Designing a minibinder against ThiS

How can a binder cover a greasy patch without stranding the polar groups around it? That is the problem posed by this site on the archaeal thiamine biosynthesis protein ThiS. Valines and isoleucines lie among acidic side chains and exposed backbone, and any polar group that gives up its water needs another partner. All structures and outcomes described here are computed, and none has been measured at the bench.

The target sequence is: MQINVFFDREKKEKTIEVGENSLIRDLLAKMGINPVTVIVSRNDTIIMEDDEINDKDKIKLISVISGG

The starting binder, a helical protein of 93 residues, is: SKEKMYMEIAPKLFINIKVENKDKKVTKEDFDKKLDRFKDVLSDDELKIISSYLEILRNKRGGPLSKEEEEYIKKGYDEELLKLYANEILNSQ

The predicted pose of the binder on its target:
């Protein structure tokens, strides 16, 4: 299934292919993102690494590190 | 649950503040700067809860990065450090 991921810091959007029954941690691993560096929201609600991804979810990655 | 969410957020913010501060102690202003990024997804009451967890961590570990903390980060054991901080919040309640 395809998931739309918005990178809040970069203001960029990507579509990422994931398997059925994938967890947020699986998505982060596929993108090479260290979970310590981000908080994840789905449809404007914060969710956790062990939450399942649903088809057509709007996922946002909120960076917790400082940067320009 | 909401508590599980707060317990994920507070340790992550605290680790990043500690790394950014290096040899400096953690301050209340450091929390406010990090929490500002979440105004669109968290209520004021939820932000207060996370801030209270950050305050617990500051009371226990608000000084500069310790050798132990630095070793966790250098070895890529960030998840273990997150668990350590989460346990410290739980044990203070």

The binder meets the target mainly through helices 1, 2 and 5. Each step makes one or more swaps in the parent, meaning the best design so far, and is compared with it.

What happens in helix 1 with arginine in place of Lys12 and leucine in place of Asn16? The variant ranks far lower. In the parent, Lys12 hydrogen-bonds to the backbone of target Pro35 and Val38 and forms a salt bridge with target Glu49, while Asn16 bonds to the backbone of target Val36. The variant has no reliable pose, so we cannot see which contacts fail.

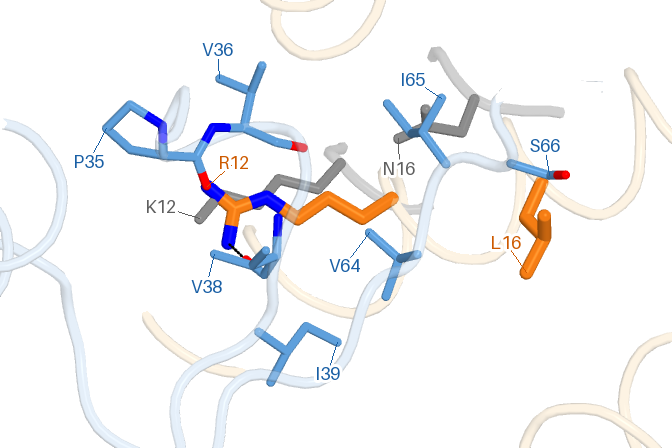
Arginine in place of Lys12 and leucine in place of Asn16 near target Pro35, Val36, Val38 and Val64, with old side chains gray, new ones orange and target residues blue. In every panel, a dashed line is a polar contact in that particular model; the description keeps to bonds found in a majority of the models.

And leucine in place of Asn16 alone? The modelled interface deteriorates. Leucine rests against target Val64, Ile65 and Ser66, but its side chain cannot hydrogen-bond to Val36, and the added packing apparently does not repay that loss. The milder fall suggests that arginine did harm of its own in the previous step.

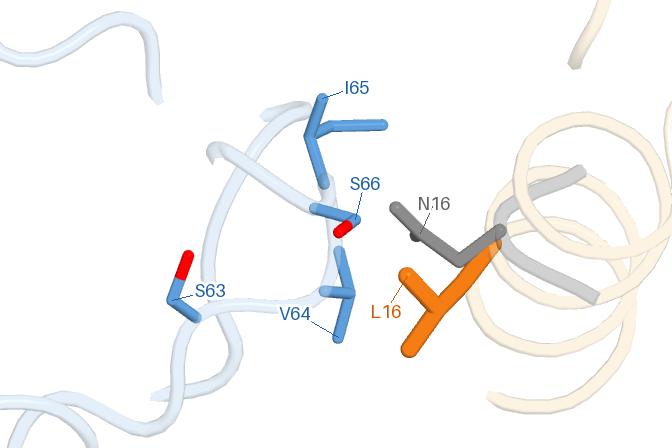
Leucine in place of Asn16 beside target Val64, Ile65 and Ser66, with the old binder laid onto the new pose.

How about leucine in place of Ile9 in helix 1, with methionine in place of Asp78 in helix 5? This pair ranks lower. Leucine keeps contact with target Ile39 but loses Ile46, and methionine stays on target Val36 but gives up the hydrogen bond to Asn34. Either loss could matter.

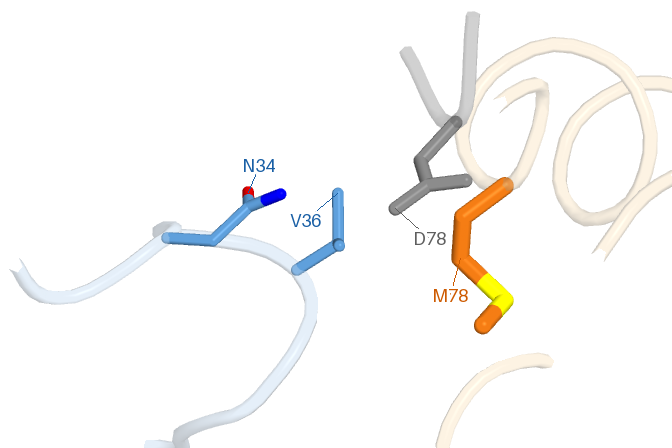
Methionine in place of Asp78 beside target Asn34 and Val36.

What of leucine in place of Lys12, with alanine in place of Asp78? The modelled interface deteriorates sharply, and no dependable pose emerges. Neither new side chain can supply the parent's hydrogen bonds around target Asn34, Pro35 and Val38, which is a plausible cause.

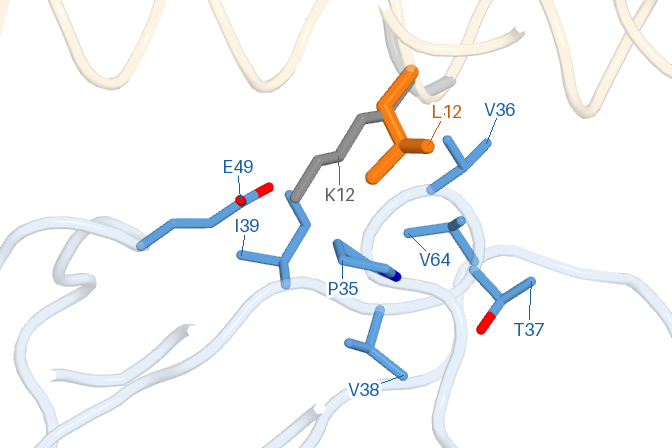
Leucine in place of Lys12 near target Pro35, Val38 and Glu49, with the variant laid onto the parent's pose.

What if we put glutamine in place of Ile9, threonine in place of Ile15 and alanine in place of Leu82? The design ranks far lower and cannot be placed with confidence. In the parent, Ile9 covers target Ile39 and Ile46, while Ile15 in helix 1 and Leu82 in helix 5 meet target Val36. Each swap reduces hydrophobic surface, but their effects cannot be separated here.

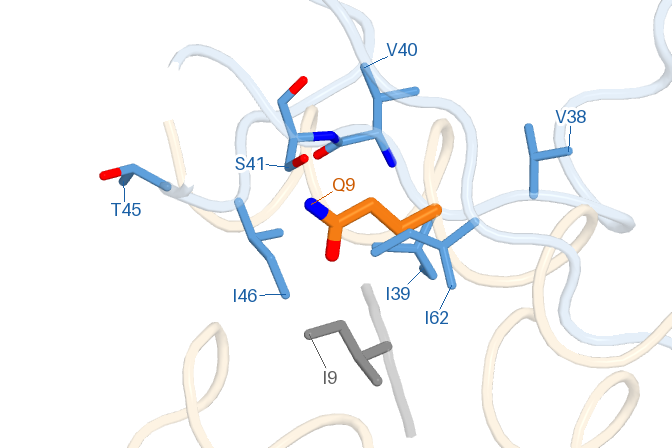
Glutamine in place of Ile9 near target Ile39 and Ile46, with the variant laid onto the parent's pose.

How does helix 2 take leucine in place of Arg37 and isoleucine in place of Val41? The modelled interface improves, and this becomes the parent. Arginine's hydrogen bonds to the backbone of target Ser63 and Ile65 give way to leucine lying against Val64. Isoleucine keeps valine's contact with target Ile46 but leaves Asp44. Matching hydrocarbon to hydrocarbon may be the benefit, though neither swap can claim it alone.

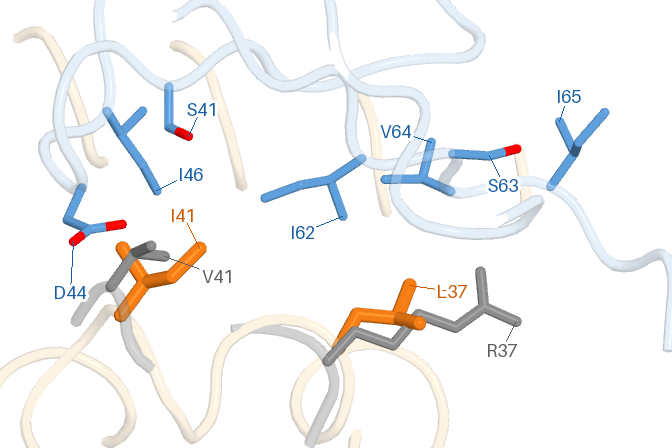
Leucine in place of Arg37 and isoleucine in place of Val41 near target Asp44, Ile46 and Val64.

What does alanine in place of Leu82 do by itself? It ranks higher and is carried forward. Alanine only grazes target Val36, where leucine made close contact, but binder Glu79 now settles against target Pro35. Perhaps the smaller residue lets helix 5 sit more comfortably. The earlier triple swap therefore probably suffered from its changes in helix 1.

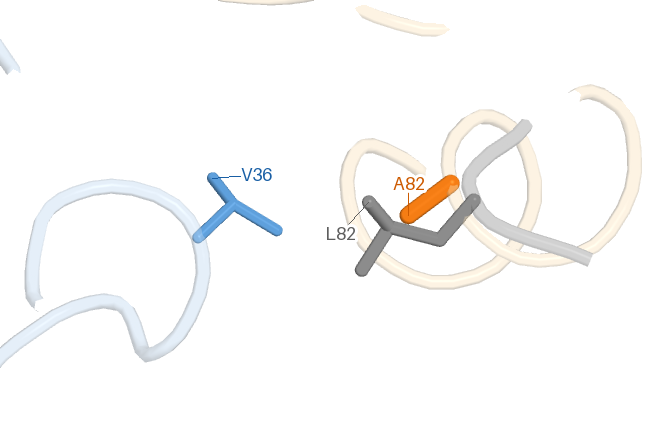
Alanine in place of Leu82 beside target Val36.

Where does phenylalanine in place of Lys12 leave us? It ranks far lower, with no trustworthy pose. This swap isolates the lysine. A ring might mimic its packing against target Val36 and Ile39, but cannot replace its backbone hydrogen bonds or salt bridge, so the charged tip appears central.

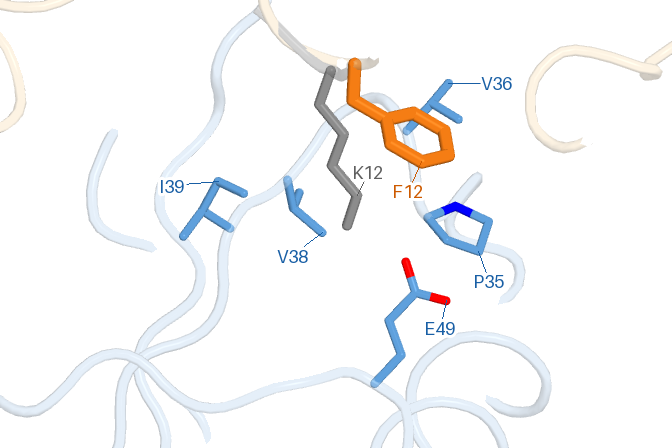
Phenylalanine in place of Lys12 near target Pro35, Val38 and Glu49, with the variant laid onto the parent's pose.

And serine in place of Ile41? The modelled interface deteriorates. Serine loses target Ile46 and merely brushes Asp44. Although binder Lys34 regains a hydrogen bond to target Ser66, a small polar residue seems a poor cover for this hydrophobic spot.

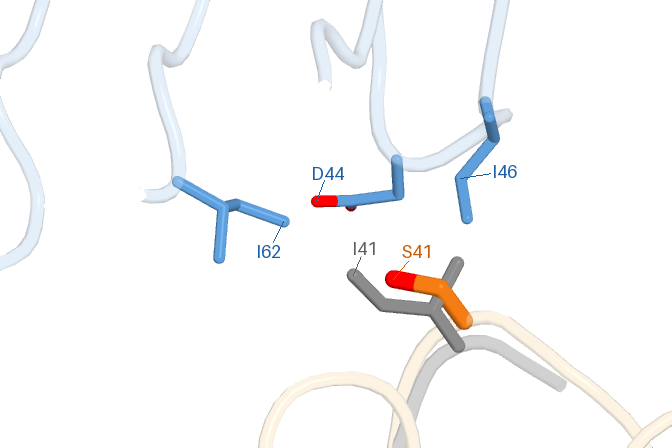
Serine in place of Ile41 near target Asp44, Ile46 and Ile62.

What follows from isoleucine in place of Glu20, methionine in place of Ile41 and leucine in place of Glu79? The combination ranks far lower. Methionine adds contact with target Ile62, and leucine with target Val36. In helix 1, however, position 20 loses its hydrogen bonds to target Ser66, and Lys12 loses its salt bridge. The polar losses plausibly outweigh the extra packing.

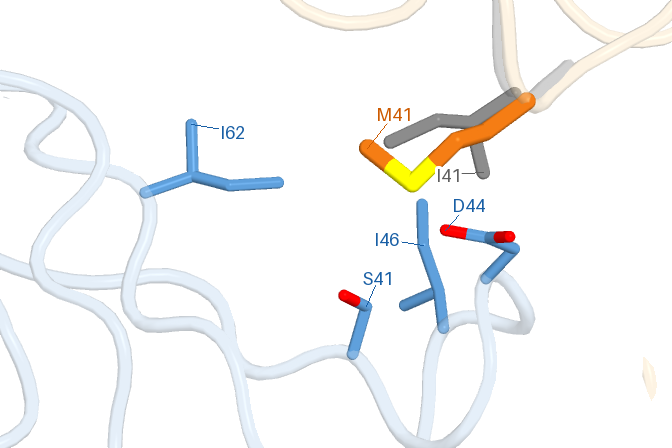
Methionine in place of Ile41 near target Asp44, Ile46 and Ile62.

How does phenylalanine fare in place of Met5, early in helix 1? It ranks lower. Methionine lies against target Ile46, whereas the ring finds no lasting contact, and binder Lys4 loses its salt bridge to target Asp50. A flexible chain may fit where a rigid ring cannot.

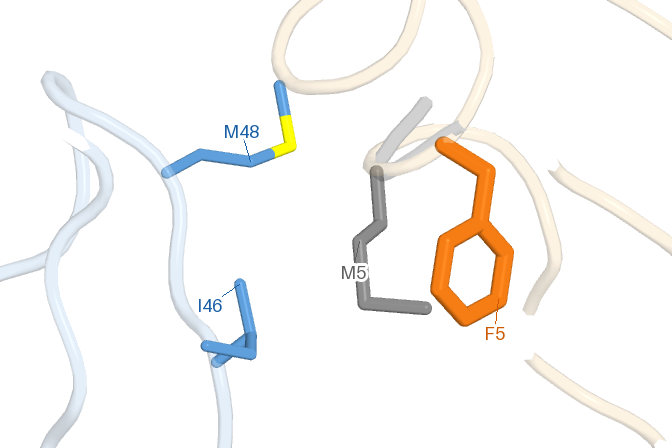
Phenylalanine in place of Met5 near target Ile46 and Met48.

What about histidine in place of Glu8 in helix 1 and tryptophan in place of Glu79 in helix 5? The modelled interface deteriorates. Both glutamates sit near target Glu49, so removing their charge might have helped. Histidine does pack against target Met48 and Glu49, but tryptophan leaves Pro35 and hardly reaches Val36, and binder Lys4 loses its salt bridge. Those losses may exceed any relief from repulsion.

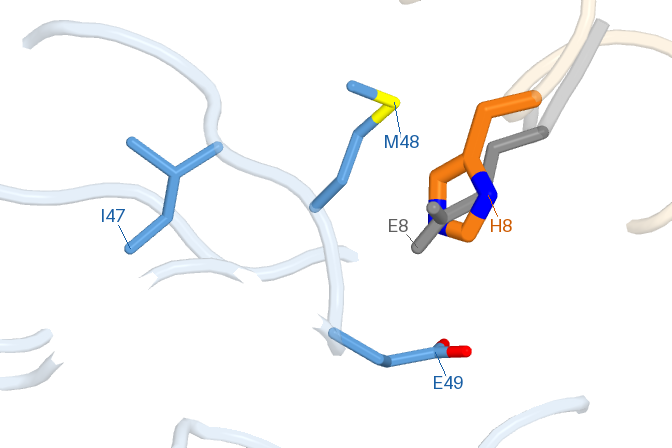
Histidine in place of Glu8 near target Met48 and Glu49.

What comes of phenylalanine in place of Ile15? The modelled interface improves, giving a new parent. By this stage Ile15 has no consistent contact with the target, and the larger ring reaches target Val36. Binder Glu79 also gains contact with that valine, and binder Phe38 with target Val64. The ring seems to fill available space.

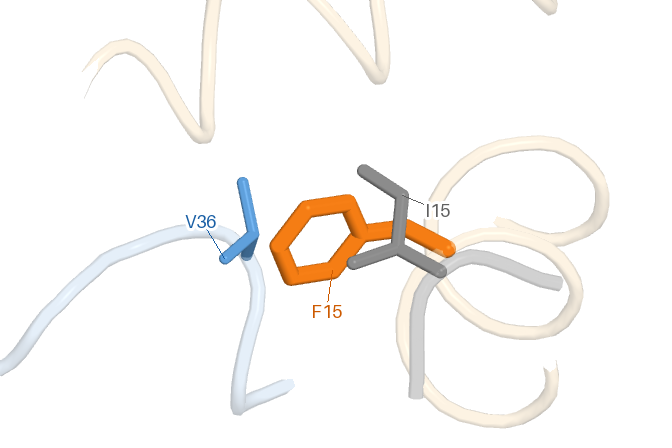
Phenylalanine in place of Ile15 beside target Val36.

What if the charge is reversed, with lysine in place of Glu8? The variant ranks lower. Lysine keeps the contact with target Met48 and turns a like-charge approach to Glu49 into a salt bridge. These contacts look favorable and do not explain the result.

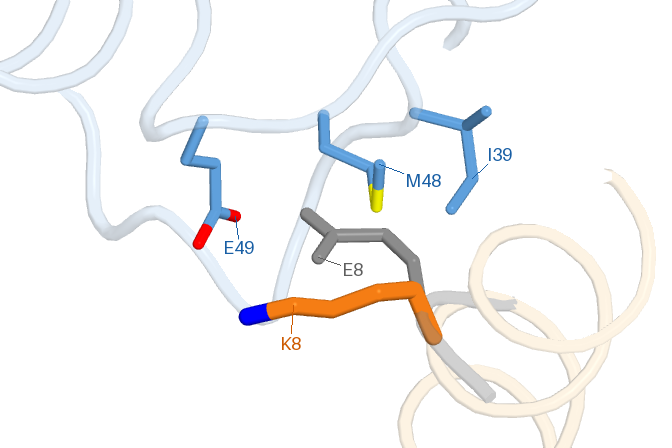
Lysine in place of Glu8 near target Met48 and Glu49.

How does helix 1 respond to phenylalanine in place of Ile9, leucine in place of Lys12 and leucine in place of Phe15? The modelled interface deteriorates greatly, leaving the pose uncertain. This agrees with the other replacements of Lys12, although added bulk near target Ile39 and the loss of the ring on Val36 may contribute.

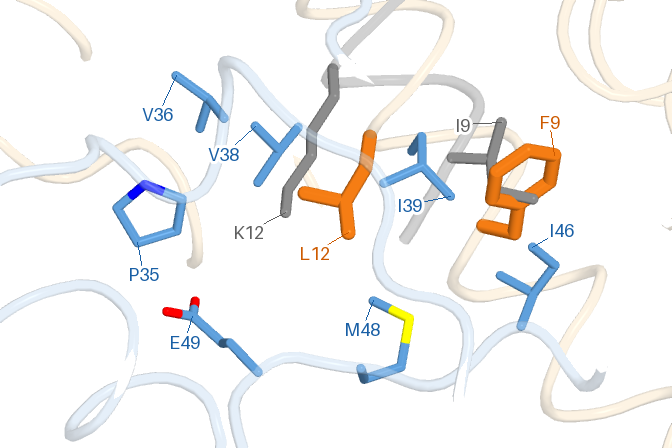
Leucine in place of Lys12 and phenylalanine in place of Ile9 near target Val36, Ile39, Ile46 and Glu49.

And alanine in place of Ile9, with phenylalanine in place of Leu42 in the loop after helix 2? Together they rank lower. The ring keeps leucine's contact with target Ile46 and adds Ile39, but alanine loses the former and scarcely meets the latter. Bulk supplied from the loop apparently cannot stand in for the isoleucine, though either swap could be responsible.

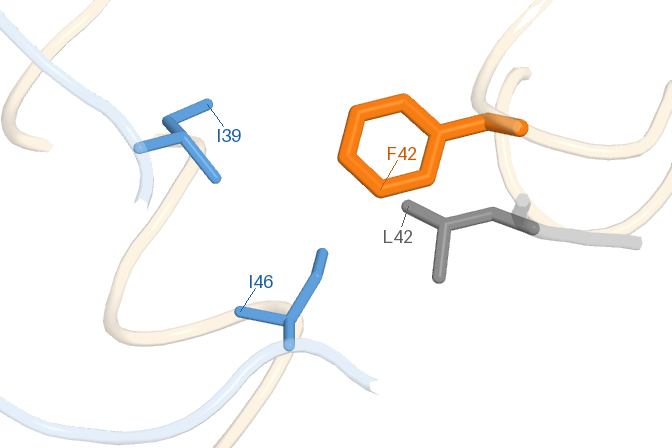
Phenylalanine in place of Leu42 beside target Ile39 and Ile46.

What happens with leucine in place of Asn16 and, in helix 2, threonine in place of Lys34? The design ranks far lower. Leucine touches target Thr37, Val64 and Ile65, and threonine touches Val64, but the original hydrogen bonds to the backbone of Val36 and Val64 are gone. Binder Glu20 also loses its bond to the backbone of target Ser66. Again, packing seems a poor exchange for these polar contacts.

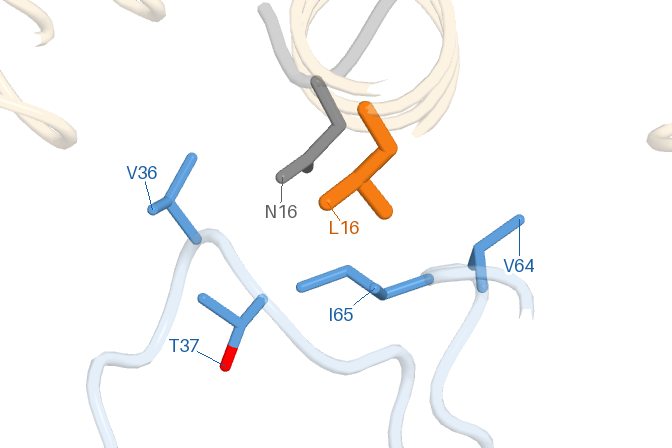
Leucine in place of Asn16 near target Val36, Thr37, Val64 and Ile65.

What of isoleucine in place of Phe38 and valine in place of Ile41 in helix 2, with lysine in place of Tyr77 in a loop? The variant ranks higher, and all three swaps are kept. Phenylalanine spanned target Ile39, Ile46, Ile62 and Val64, whereas isoleucine meets only Ile39. Valine holds target Ile46 and adds Ile62, and binder position 77 has no stable target contact before or after. The contacts offer no clear explanation, and no single swap earns the credit.

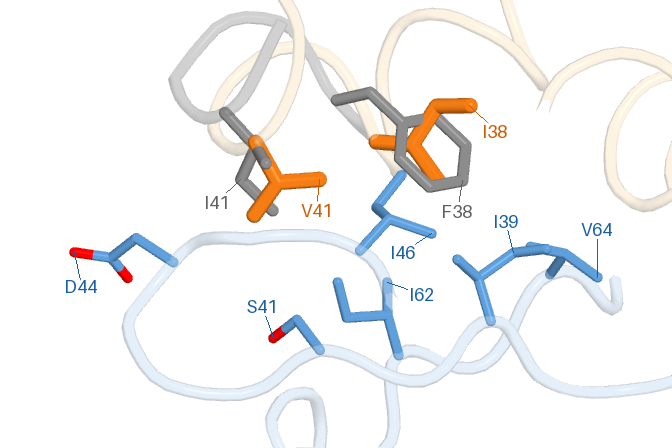
Isoleucine in place of Phe38 and valine in place of Ile41 near target Ile39, Ile46, Ile62 and Val64.

This design is the best of the series, ranking far higher than the start, with a confidently predicted interface. It carries Phe15, Leu37, Ile38, Lys77 and Ala82, while position 41 has returned to valine.

Its sequence is: SKEKMYMEIAPKLFFNIKVENKDKKVTKEDFDKKLDLIKDVLSDDELKIISSYLEILRNKRGGPLSKEEEEYIKKGKDEELAKLYANEILNSQ

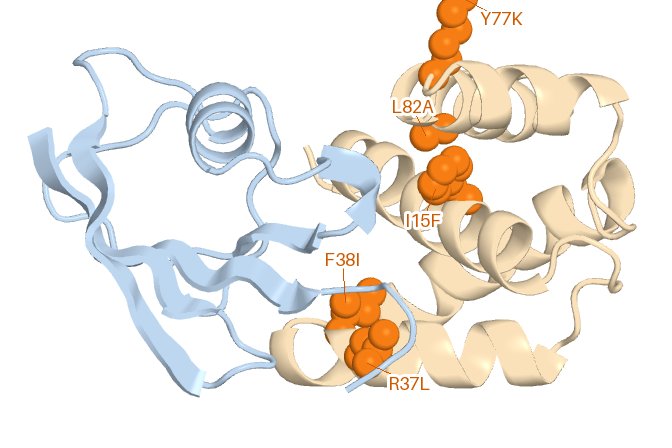
The whole final complex, with the target pale blue, the binder pale orange and side chains that differ from the start as orange spheres.

So what does ThiS want from a binder? The predictions favor polar side chains that reach its exposed backbone. The clearest is binder Lys12, serving target Pro35 and Val38 while pairing with Glu49, followed by binder Asn16 at target Val36. Binder Glu20, Lys34 and Asp78 add hydrogen bonds to target Ser66, Val64 and Asn34 respectively, though the evidence for them comes only from combined swaps.

Around these, the predictions favor hydrophobic side chains of the right size: binder Met5, Ile9, Ile38, Leu42 and a valine or isoleucine at position 41 over the target's Ile39, Ile46 and Ile62 patch, and binder Leu37 against target Val64. Near target Val36, they prefer a ring at binder position 15 and a small residue at 82. They disfavor replacing Lys12 or Asn16 with hydrocarbon, a ring at binder position 5, serine at 41, and lysine at 8, even though that lysine gains a salt bridge.